The target was a DUF86 domain-containing protein from Staphylococcaceae, with the sequence: MYFVDKNLLNTRLDYIEGLAETIDTGNELALERACHMLIEATVDVGNMIIDAFILRDPGNYQDVMDILAQEKVIDAEDAEKFKSTFVWRKELTRNYQSIKHEAMRAEFKKNISAYKNFKASIEHFYKNDPQAVTAFSGESDV

The starting design was a minibinder of 71 residues: PKPLTKADLIRLRRMKKRIEIYEAEGEDEEADEDDPEAVYLLARKRERRTMTRAEYNQMLAEHGLEWDDVQ

Here is the predicted structure of the unmutated complex.
């Protein structure tokens, strides 16, 4: 039986929301950490939904967002915004010595509404999906 | 046995589809070690609880169903 850890899910959604609200308040290292964690935490939440709702397996991080859009967890516009920022993951992990910080900042700021909307999108989805009763069995209301 | 809900039927269909996909893929999937996304996602896939076809059919039988009854 597939379950979601609702406490971990909510903690990660709050983390994403907080990073999105404060992404532009620190130095370049703070920006790097925030951008990297926004990508990773969003993909982690996406995988939690894939697990709990028995969705298809993703082949890459962008595919995680495509799955969520296909299943109406997020809208297609937000999926495209996430995917536009996800190109920075390789720069952050493999080309960390050469990051173009202002280009990265601009791309995340342009698309930050997807991250700010994400908690609400996830909450709306699990309140309306017929599987939600089974996927969240044993959990209190959120 | 408890009657199957609409939500239960949706989950049964998705479980069957996942079993079919995994049987078609086989056991030997490997990730490109130089692609961290592929490594992470394969590890995540392996951590997913996957009911075997035999276990799934045993569960179906408890509700008077067979493999071909789901779809």
């Amino acid at each position: 039986m597939y379950f979601v850890d609702k406490n971990l899910l909510n903690t990660r959604l709050d983390y994403i929301e907080g990073l999105a609200e404060t992404i532009d308040t620190g130095n370049e290292l703070a920006l790097e950490r925030a951008c990297h964690m926004l990508i990773e935490a969003t993909v982690d939440v996406g995988n939690m939904i894939i697990d709990a709702f028995i969705l298809r397996d993703p082949g890459n991080y962008q595919d995680v967002m495509d799955i969520l859009a296909q299943e109406k967890v997020i809208d297609a516009e937000d999926a495209e915004k996430f995917k536009s920022t996800f190109v920075w993951r390789k720069e952050l992990t493999r080309n960390y010595q050469s990051i173009k910080h202002e280009a990265m900042r601009a791309e995340f700021k342009k698309n930050i509404s997807a991250y700010k909307n994400f908690k609400a999108s996830i909450e709306h989805f699990y309140k309306n999906d017929p599987q939600a009763v089974t996927a969240f069995s044993g959990e209190s209301d959120v | 046995p408890k009657p199957l809900t609409k939500a239960d039927l949706i989950r049964l269909r998705r479980m069957k589809k996942r079993i079919e996909i995994y049987e078609a893929e086989g056991e030997d999937e490997e990730a490109d070690e130089d692609d961290p996304e592929a490594v992470y996602l394969l590890a995540r896939k392996r951590e997913r609880r996957t009911m075997t076809r035999a276990e799934y059919n045993q569960m179906l039988a408890e509700h008077g169903l067979e493999w071909d009854d789901v779809q």

The site centered on a target loop running from Ile54 to Asn60 and the helices beside it. On the binder's first helix, Arg11, Arg14, Met15 and Arg18 gathered around target Ile54. On its second helix, Arg44, Lys45 and Arg48 faced the target's acidic Asp51 and Asp57, while binder Glu37, Tyr40 and Leu41 lay against target Tyr61, near the target's basic Arg89. All structures and effects on binding described here were computed rather than measured. Each variant was made from the best design so far, the incumbent, and compared with it.

The first variant combined R18M and P36D and was predicted to impair binding severely. Binder Arg18 had rested against target Ile54 and hydrogen-bonded to the backbone of target Leu55, a bond methionine cannot donate. Binder Pro36 had only grazed target Arg89 and Arg94. The variant could not be placed reliably on the target, and the two effects could not be separated.

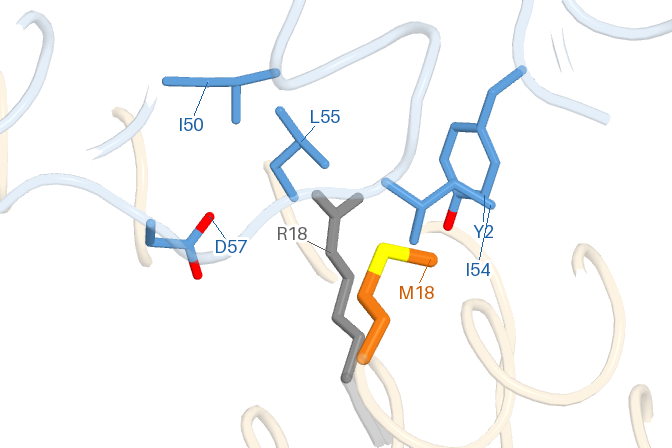
R18M is overlaid on the incumbent's pose, with the old side chain gray, the new one orange, and target residues including Ile54 and Leu55 blue. Each close-up shows one of several predicted models, with close polar atoms joined by dashes; some don't hold up in repeat predictions, and the text doesn't count them.

M15L with G26D left predicted binding about the same, and the starting design was retained. Leucine preserved the contact of binder Met15 with target Ile54 and also reached target Tyr2, suggesting that either hydrophobic side chain could serve. Position 26, in a binder loop, made no lasting contact in either form.

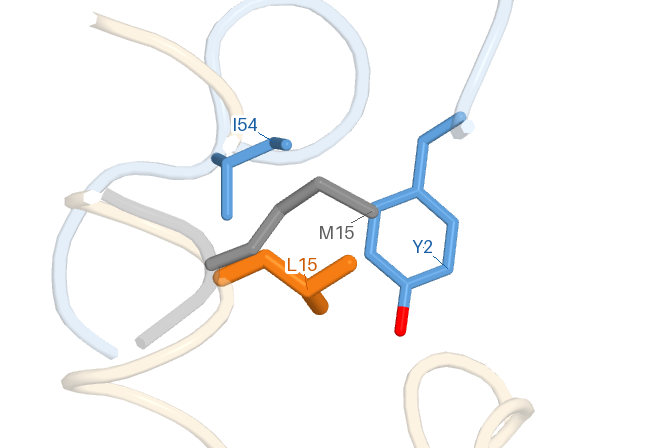
M15L is shown beside target Tyr2 and Ile54.

Together, E37T and R44I were predicted to impair binding. Binder Glu37 had formed a salt bridge with target Arg89 and a hydrogen bond to the backbone of target Tyr61, while binder Arg44 had paired with target Asp51. No dependable pose emerged, plausibly because the shorter, neutral replacements removed both charge pairs.

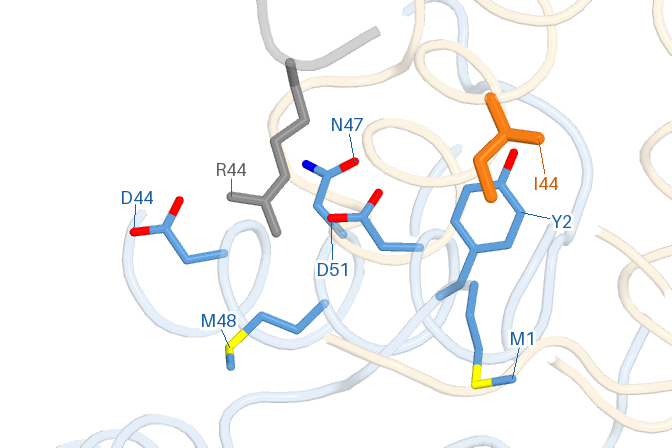
R44I is overlaid on the incumbent's pose near target Asn47 and Asp51.

The pair D28N and N57L was predicted to improve binding, and this variant became the incumbent. Neither binder position, one in a loop and one in the second helix, touched the target steadily before or after. Elsewhere, binder Tyr22 lost its packing against target Asp57 and binder Arg48 its hydrogen bond to target Asn47, so the contacts did not explain the gain.

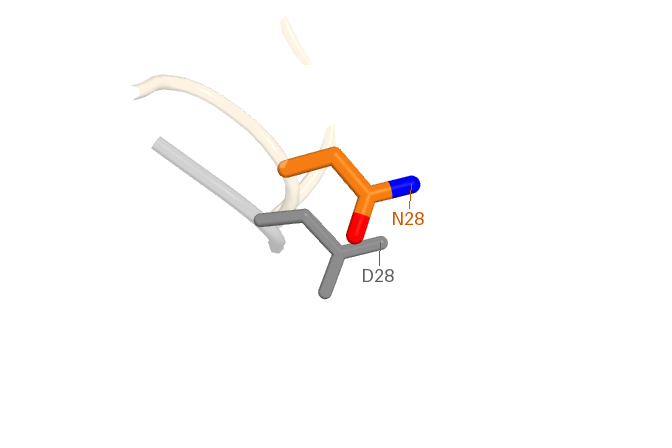
D28N is shown with no target residue close enough to draw.

With R11T and R14F, a large impairment of binding was predicted. Binder Arg11 had hydrogen-bonded to the target backbone at Tyr2 and Ala52, and binder Arg14 had done so at Phe53 while also pairing with target Glu71. Threonine lacks arginine's reach and phenylalanine its hydrogen-bond donors, which may explain why no convincing complex was obtained.

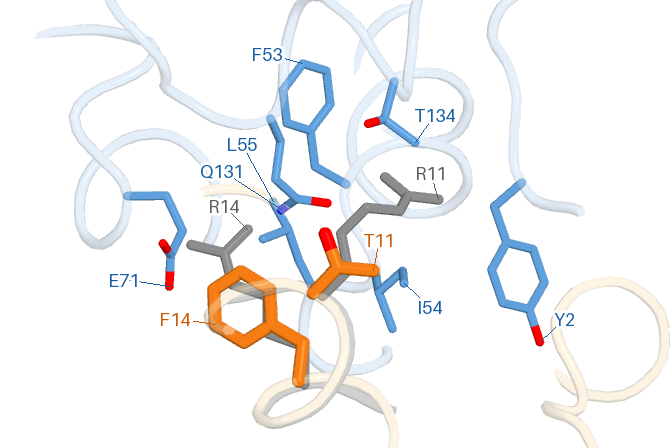
R11T and R14F are overlaid on the incumbent's pose near target Tyr2, Phe53, Ile54 and Glu71.

P36D was then paired with E55S. The variant was predicted to improve binding, and both replacements were carried forward. Binder Asp36 formed a salt bridge with target Arg89, adding an acid beside binder Glu37. Farther along the second helix, Ser55 settled against target Met1 and Tyr2 and hydrogen-bonded to the latter's backbone. Either could have contributed. The result also pointed to R18M as the likelier cause of the first variant's loss, although the backgrounds differed.

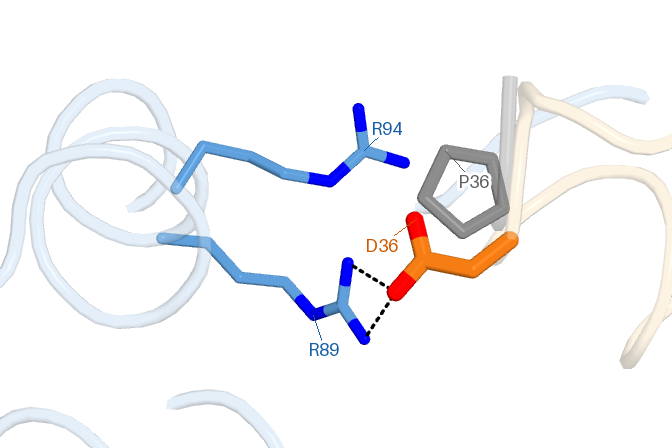
P36D is shown with target Arg89 and Arg94.

Predicted binding was essentially unchanged by R11K and Y40N, and neither was kept. Binder Lys11 gave up the arginine's backbone bonds to target Tyr2 and Ala52 but found another at target Thr134. Binder Asn40 hydrogen-bonded to target Tyr61, where the tyrosine had packed against it and bonded to target Asp44. The new polar contacts may have offset those lost.

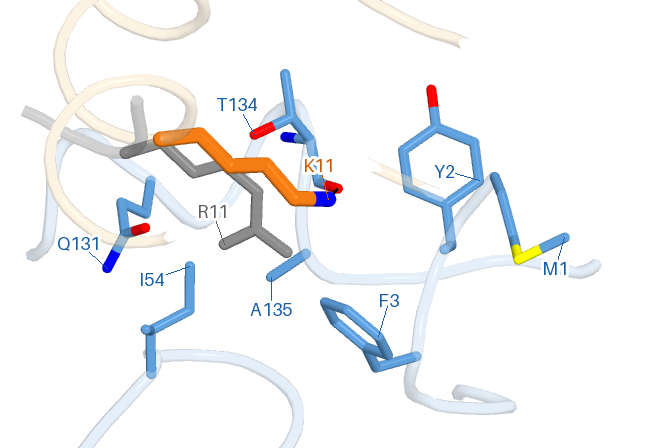
R11K is shown among target Tyr2, Ile54, Gln131 and Thr134.

The combination of R11Q and M15I was predicted to impair binding greatly. Binder Gln11 merely brushed target Tyr2, retaining none of the arginine's hydrogen bonds, and binder Ile15 did not keep the contact with target Ile54. Since lysine and leucine had been tolerated, the loss of charge at position 11, the β-branching at position 15, or both may have been responsible.

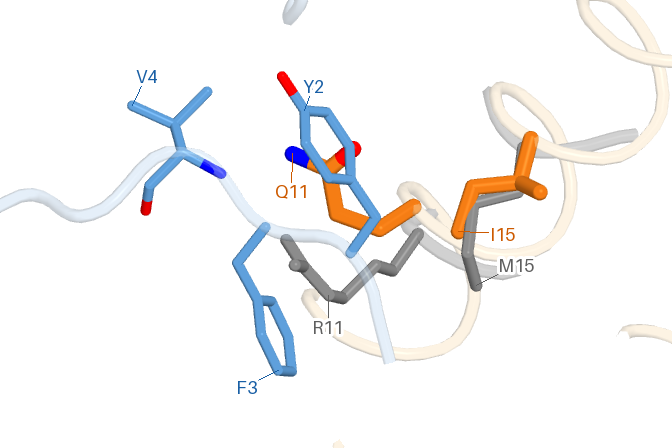
R11Q and M15I are shown near target Tyr2, Phe3 and Val4, with the incumbent overlaid on the variant's pose.

Introducing L41F and K45R impaired predicted binding. Binder Phe41 covered target Pro58 through Tyr61, as leucine had, and extended to target Val64. Binder Arg45 formed a salt bridge with target Asp57, which lysine had only touched in the incumbent. However, binder Glu37 lost its salt bridge to target Arg89, suggesting that the bulkier residues gained local contacts at the expense of a more valuable one.

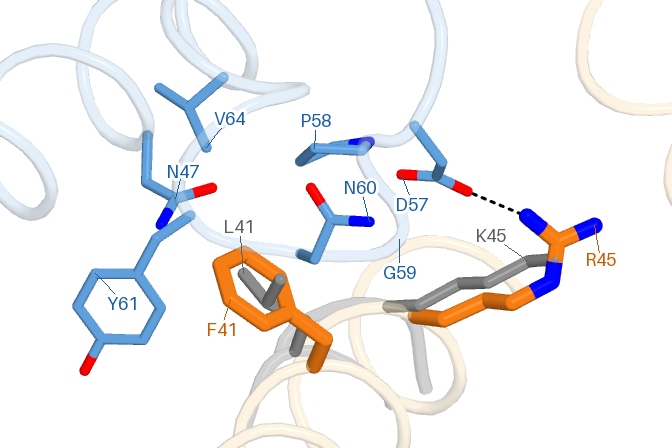
L41F and K45R are shown along target Asp57 through Tyr61, with Val64 nearby.

For D34L with E37I, the prediction was a severe impairment of binding, and the binder's placement became uncertain. Binder Asp34 had bonded to target Arg94 through its backbone, which leucine could in principle also do. Isoleucine could not reproduce the carboxylate contacts of binder Glu37 with target Tyr61 and Arg89, making it the more likely, though unproven, cause.

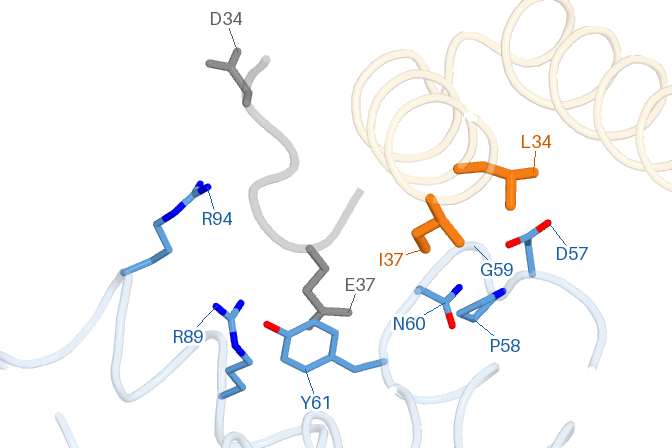
E37I and D34L are overlaid on the incumbent's pose near target Tyr61, Arg89 and Arg94.

A variant bearing R14M and R44L was predicted to impair binding sharply. Binder Arg14 had donated a hydrogen bond to the backbone of target Phe53, and binder Arg44 had complemented target Asp51. Hydrophobic replacements could supply bulk but neither polar interaction, a possible reason why no reliable pose was found.

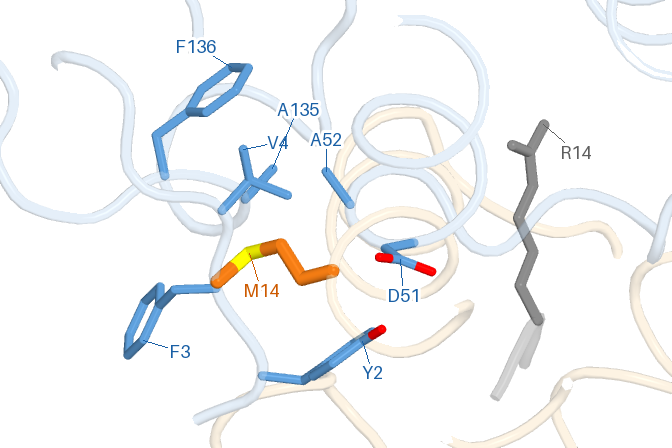
R14M is overlaid on the incumbent's pose, with target Tyr2, Asp51 and Ala52 among the residues drawn.

M15R and E37F produced a steep fall in predicted binding and left the complex poorly defined. The first put a charge where binder Met15 had met the nonpolar target Ile54. The second put an aromatic ring where binder Glu37 had met the charged target Arg89. Either mismatch might have been enough.

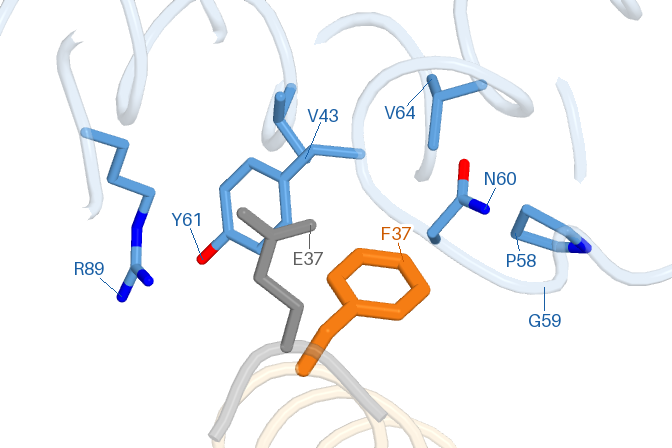
E37F is shown with target Asn60, Tyr61 and Arg89.

When L41Q was combined with R44T, binding was predicted to be greatly impaired. Binder Gln41 hydrogen-bonded to target Asn47 and stayed against the target loop, but no longer packed against target Tyr61. Binder Thr44 scarcely reached target Asn47 and had no salt bridge to target Asp51. The new hydrogen bond apparently could not make up for these losses.

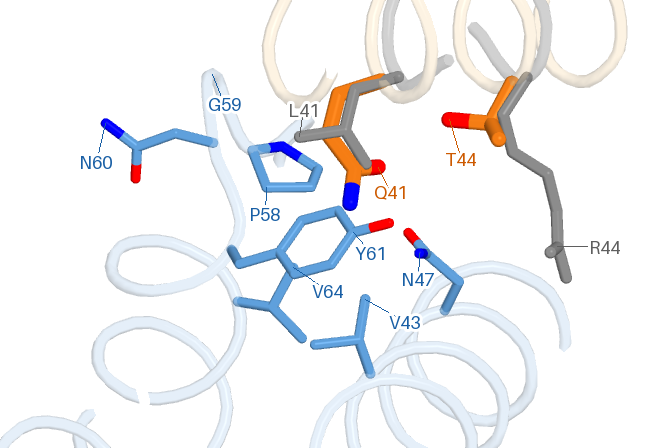
L41Q and R44T are shown with target Asn47 and Pro58 through Tyr61.

The replacements E29Q and T52I were predicted to improve binding greatly, giving a new incumbent. Binder position 29 remained out of steady contact, and binder Ile52 made only a glancing contact with target Ile54, where threonine had made none. Other changes appeared on the first helix: Ile10 packed against target Pro130, Arg11 packed against target Tyr2 while losing some other contacts, and Arg14 gained a salt bridge to target Asp129. The benefit may therefore have been indirect, through a shift in how the binder sat, and could not be assigned to either replacement.

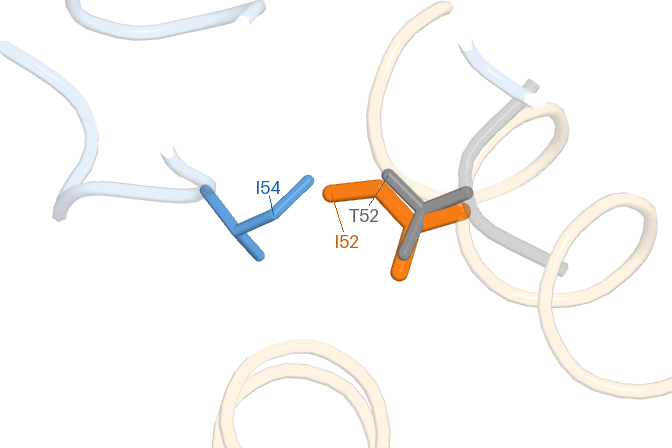
T52I is shown beside target Ile54.

D8E with E37Q was predicted to impair binding. Binder position 8 only skimmed target Thr134 in either form. Binder Gln37 kept the backbone hydrogen bond to target Tyr61 but lost the salt bridge to target Arg89, and binder Tyr40 and Leu41 ceased to pack against that tyrosine. Because glutamine is close to glutamate in shape, the result suggested that the charge itself mattered.

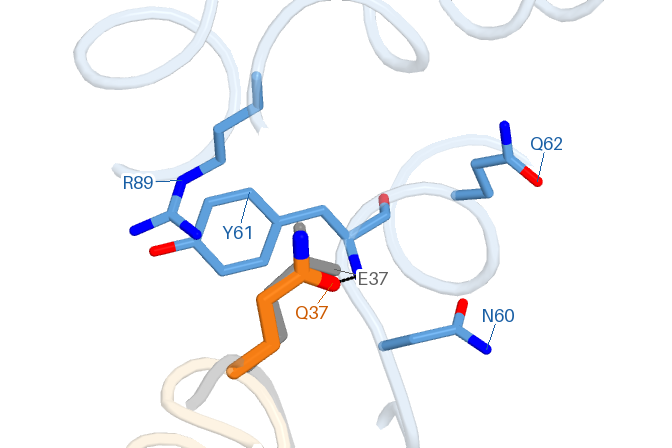
E37Q is shown with target Asn60, Tyr61, Gln62 and Arg89.

Impaired binding was predicted for R44T with M59Y. Threonine again forfeited the salt bridge from binder Arg44 to target Asp51, and tyrosine lost the contact of binder Met59 with target Met1. Every variant lacking Arg44 had thus fared worse, although each also carried a second replacement.

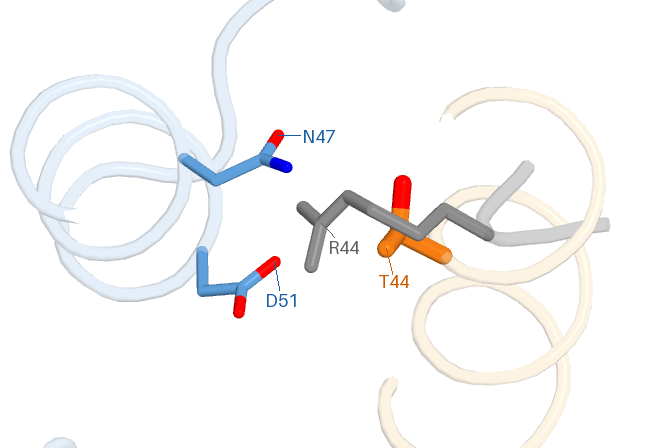
R44T is shown with target Asn47 and Asp51.

Paired with E37D, D8E gave a variant predicted to impair binding severely. Binder Asp37 kept the salt bridge to target Arg89 but lost the backbone hydrogen bond to target Tyr61, presumably because it was one methylene shorter. Binder Glu8 made no steady contact, and nearby Ile10 and Arg11 lost their hold on target Pro130 and Tyr2, respectively. Charge alone seemed insufficient at position 37, though D8E may have shared in the loss.

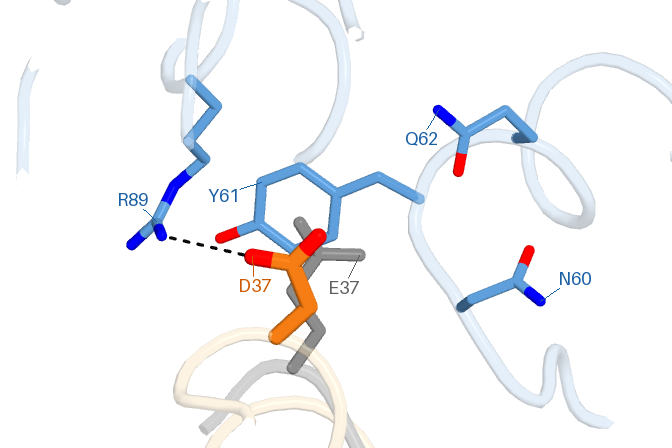
E37D is shown with target Asn60, Tyr61, Gln62 and Arg89.

The variant with T5S and R46K was predicted to impair binding. Both replacements were conservative, and neither binder position had a steady target contact before or after. The contacts offered no explanation.

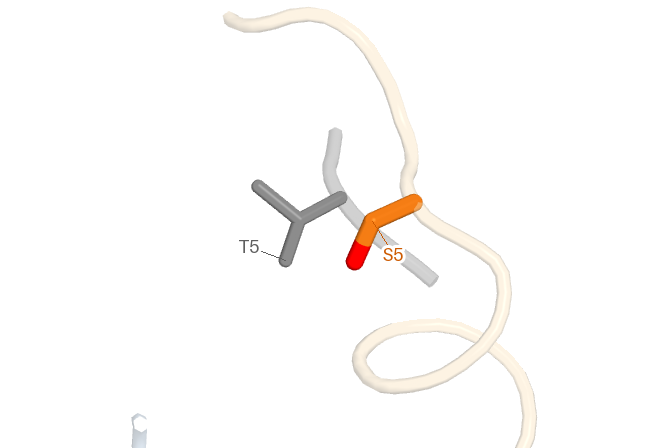
T5S is shown with no target residue close enough to draw.

The best design overall carried D28N, E29Q, P36D, T52I, E55S and N57L. It was predicted to bind far better than the starting design, through a confidently modelled interface.

Its sequence was: PKPLTKADLIRLRRMKKRIEIYEAEGENQEADEDDDEAVYLLARKRERRTMIRASYLQMLAEHGLEWDDVQ

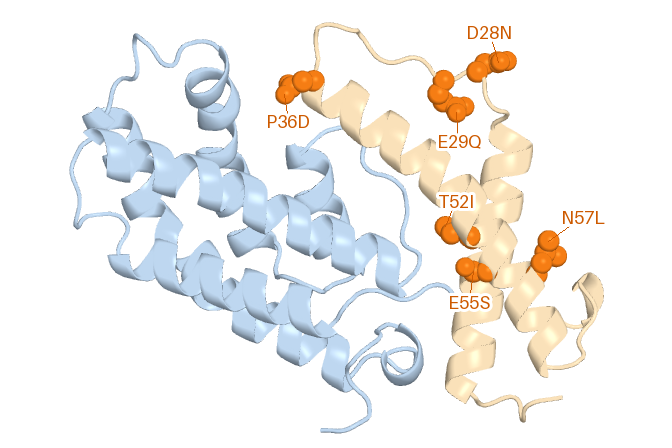
The final complex is shown with the target pale blue, the binder pale orange, and side chains that differ from the start as orange spheres.

The predictions favored a binder that matched each part of the site. The target's basic patch called for glutamate at binder position 37, with both the charge for target Arg89 and the reach for the backbone of target Tyr61. Beside it, binder Asp36 paired with target Arg89 and Arg94 in the final model. The acidic patch of target Asp51 and Asp57 called for long, basic side chains, namely binder Arg44 and, on the evidence of contacts alone, Arg48. Between these patches, leucine at binder position 41 suited the target loop.

Around target Ile54 and Tyr2, the predictions favored arginine at binder positions 14 and 18, arginine or lysine at 11, and methionine or leucine at 15. They disfavored variants that neutralized these basic residues, shortened or neutralized Glu37, or made Leu41 aromatic or polar. Because replacements came in pairs, these preferences remained inferences. All the predicted gains came from variants that kept the central residues and changed positions at the edge of the interface or beyond it.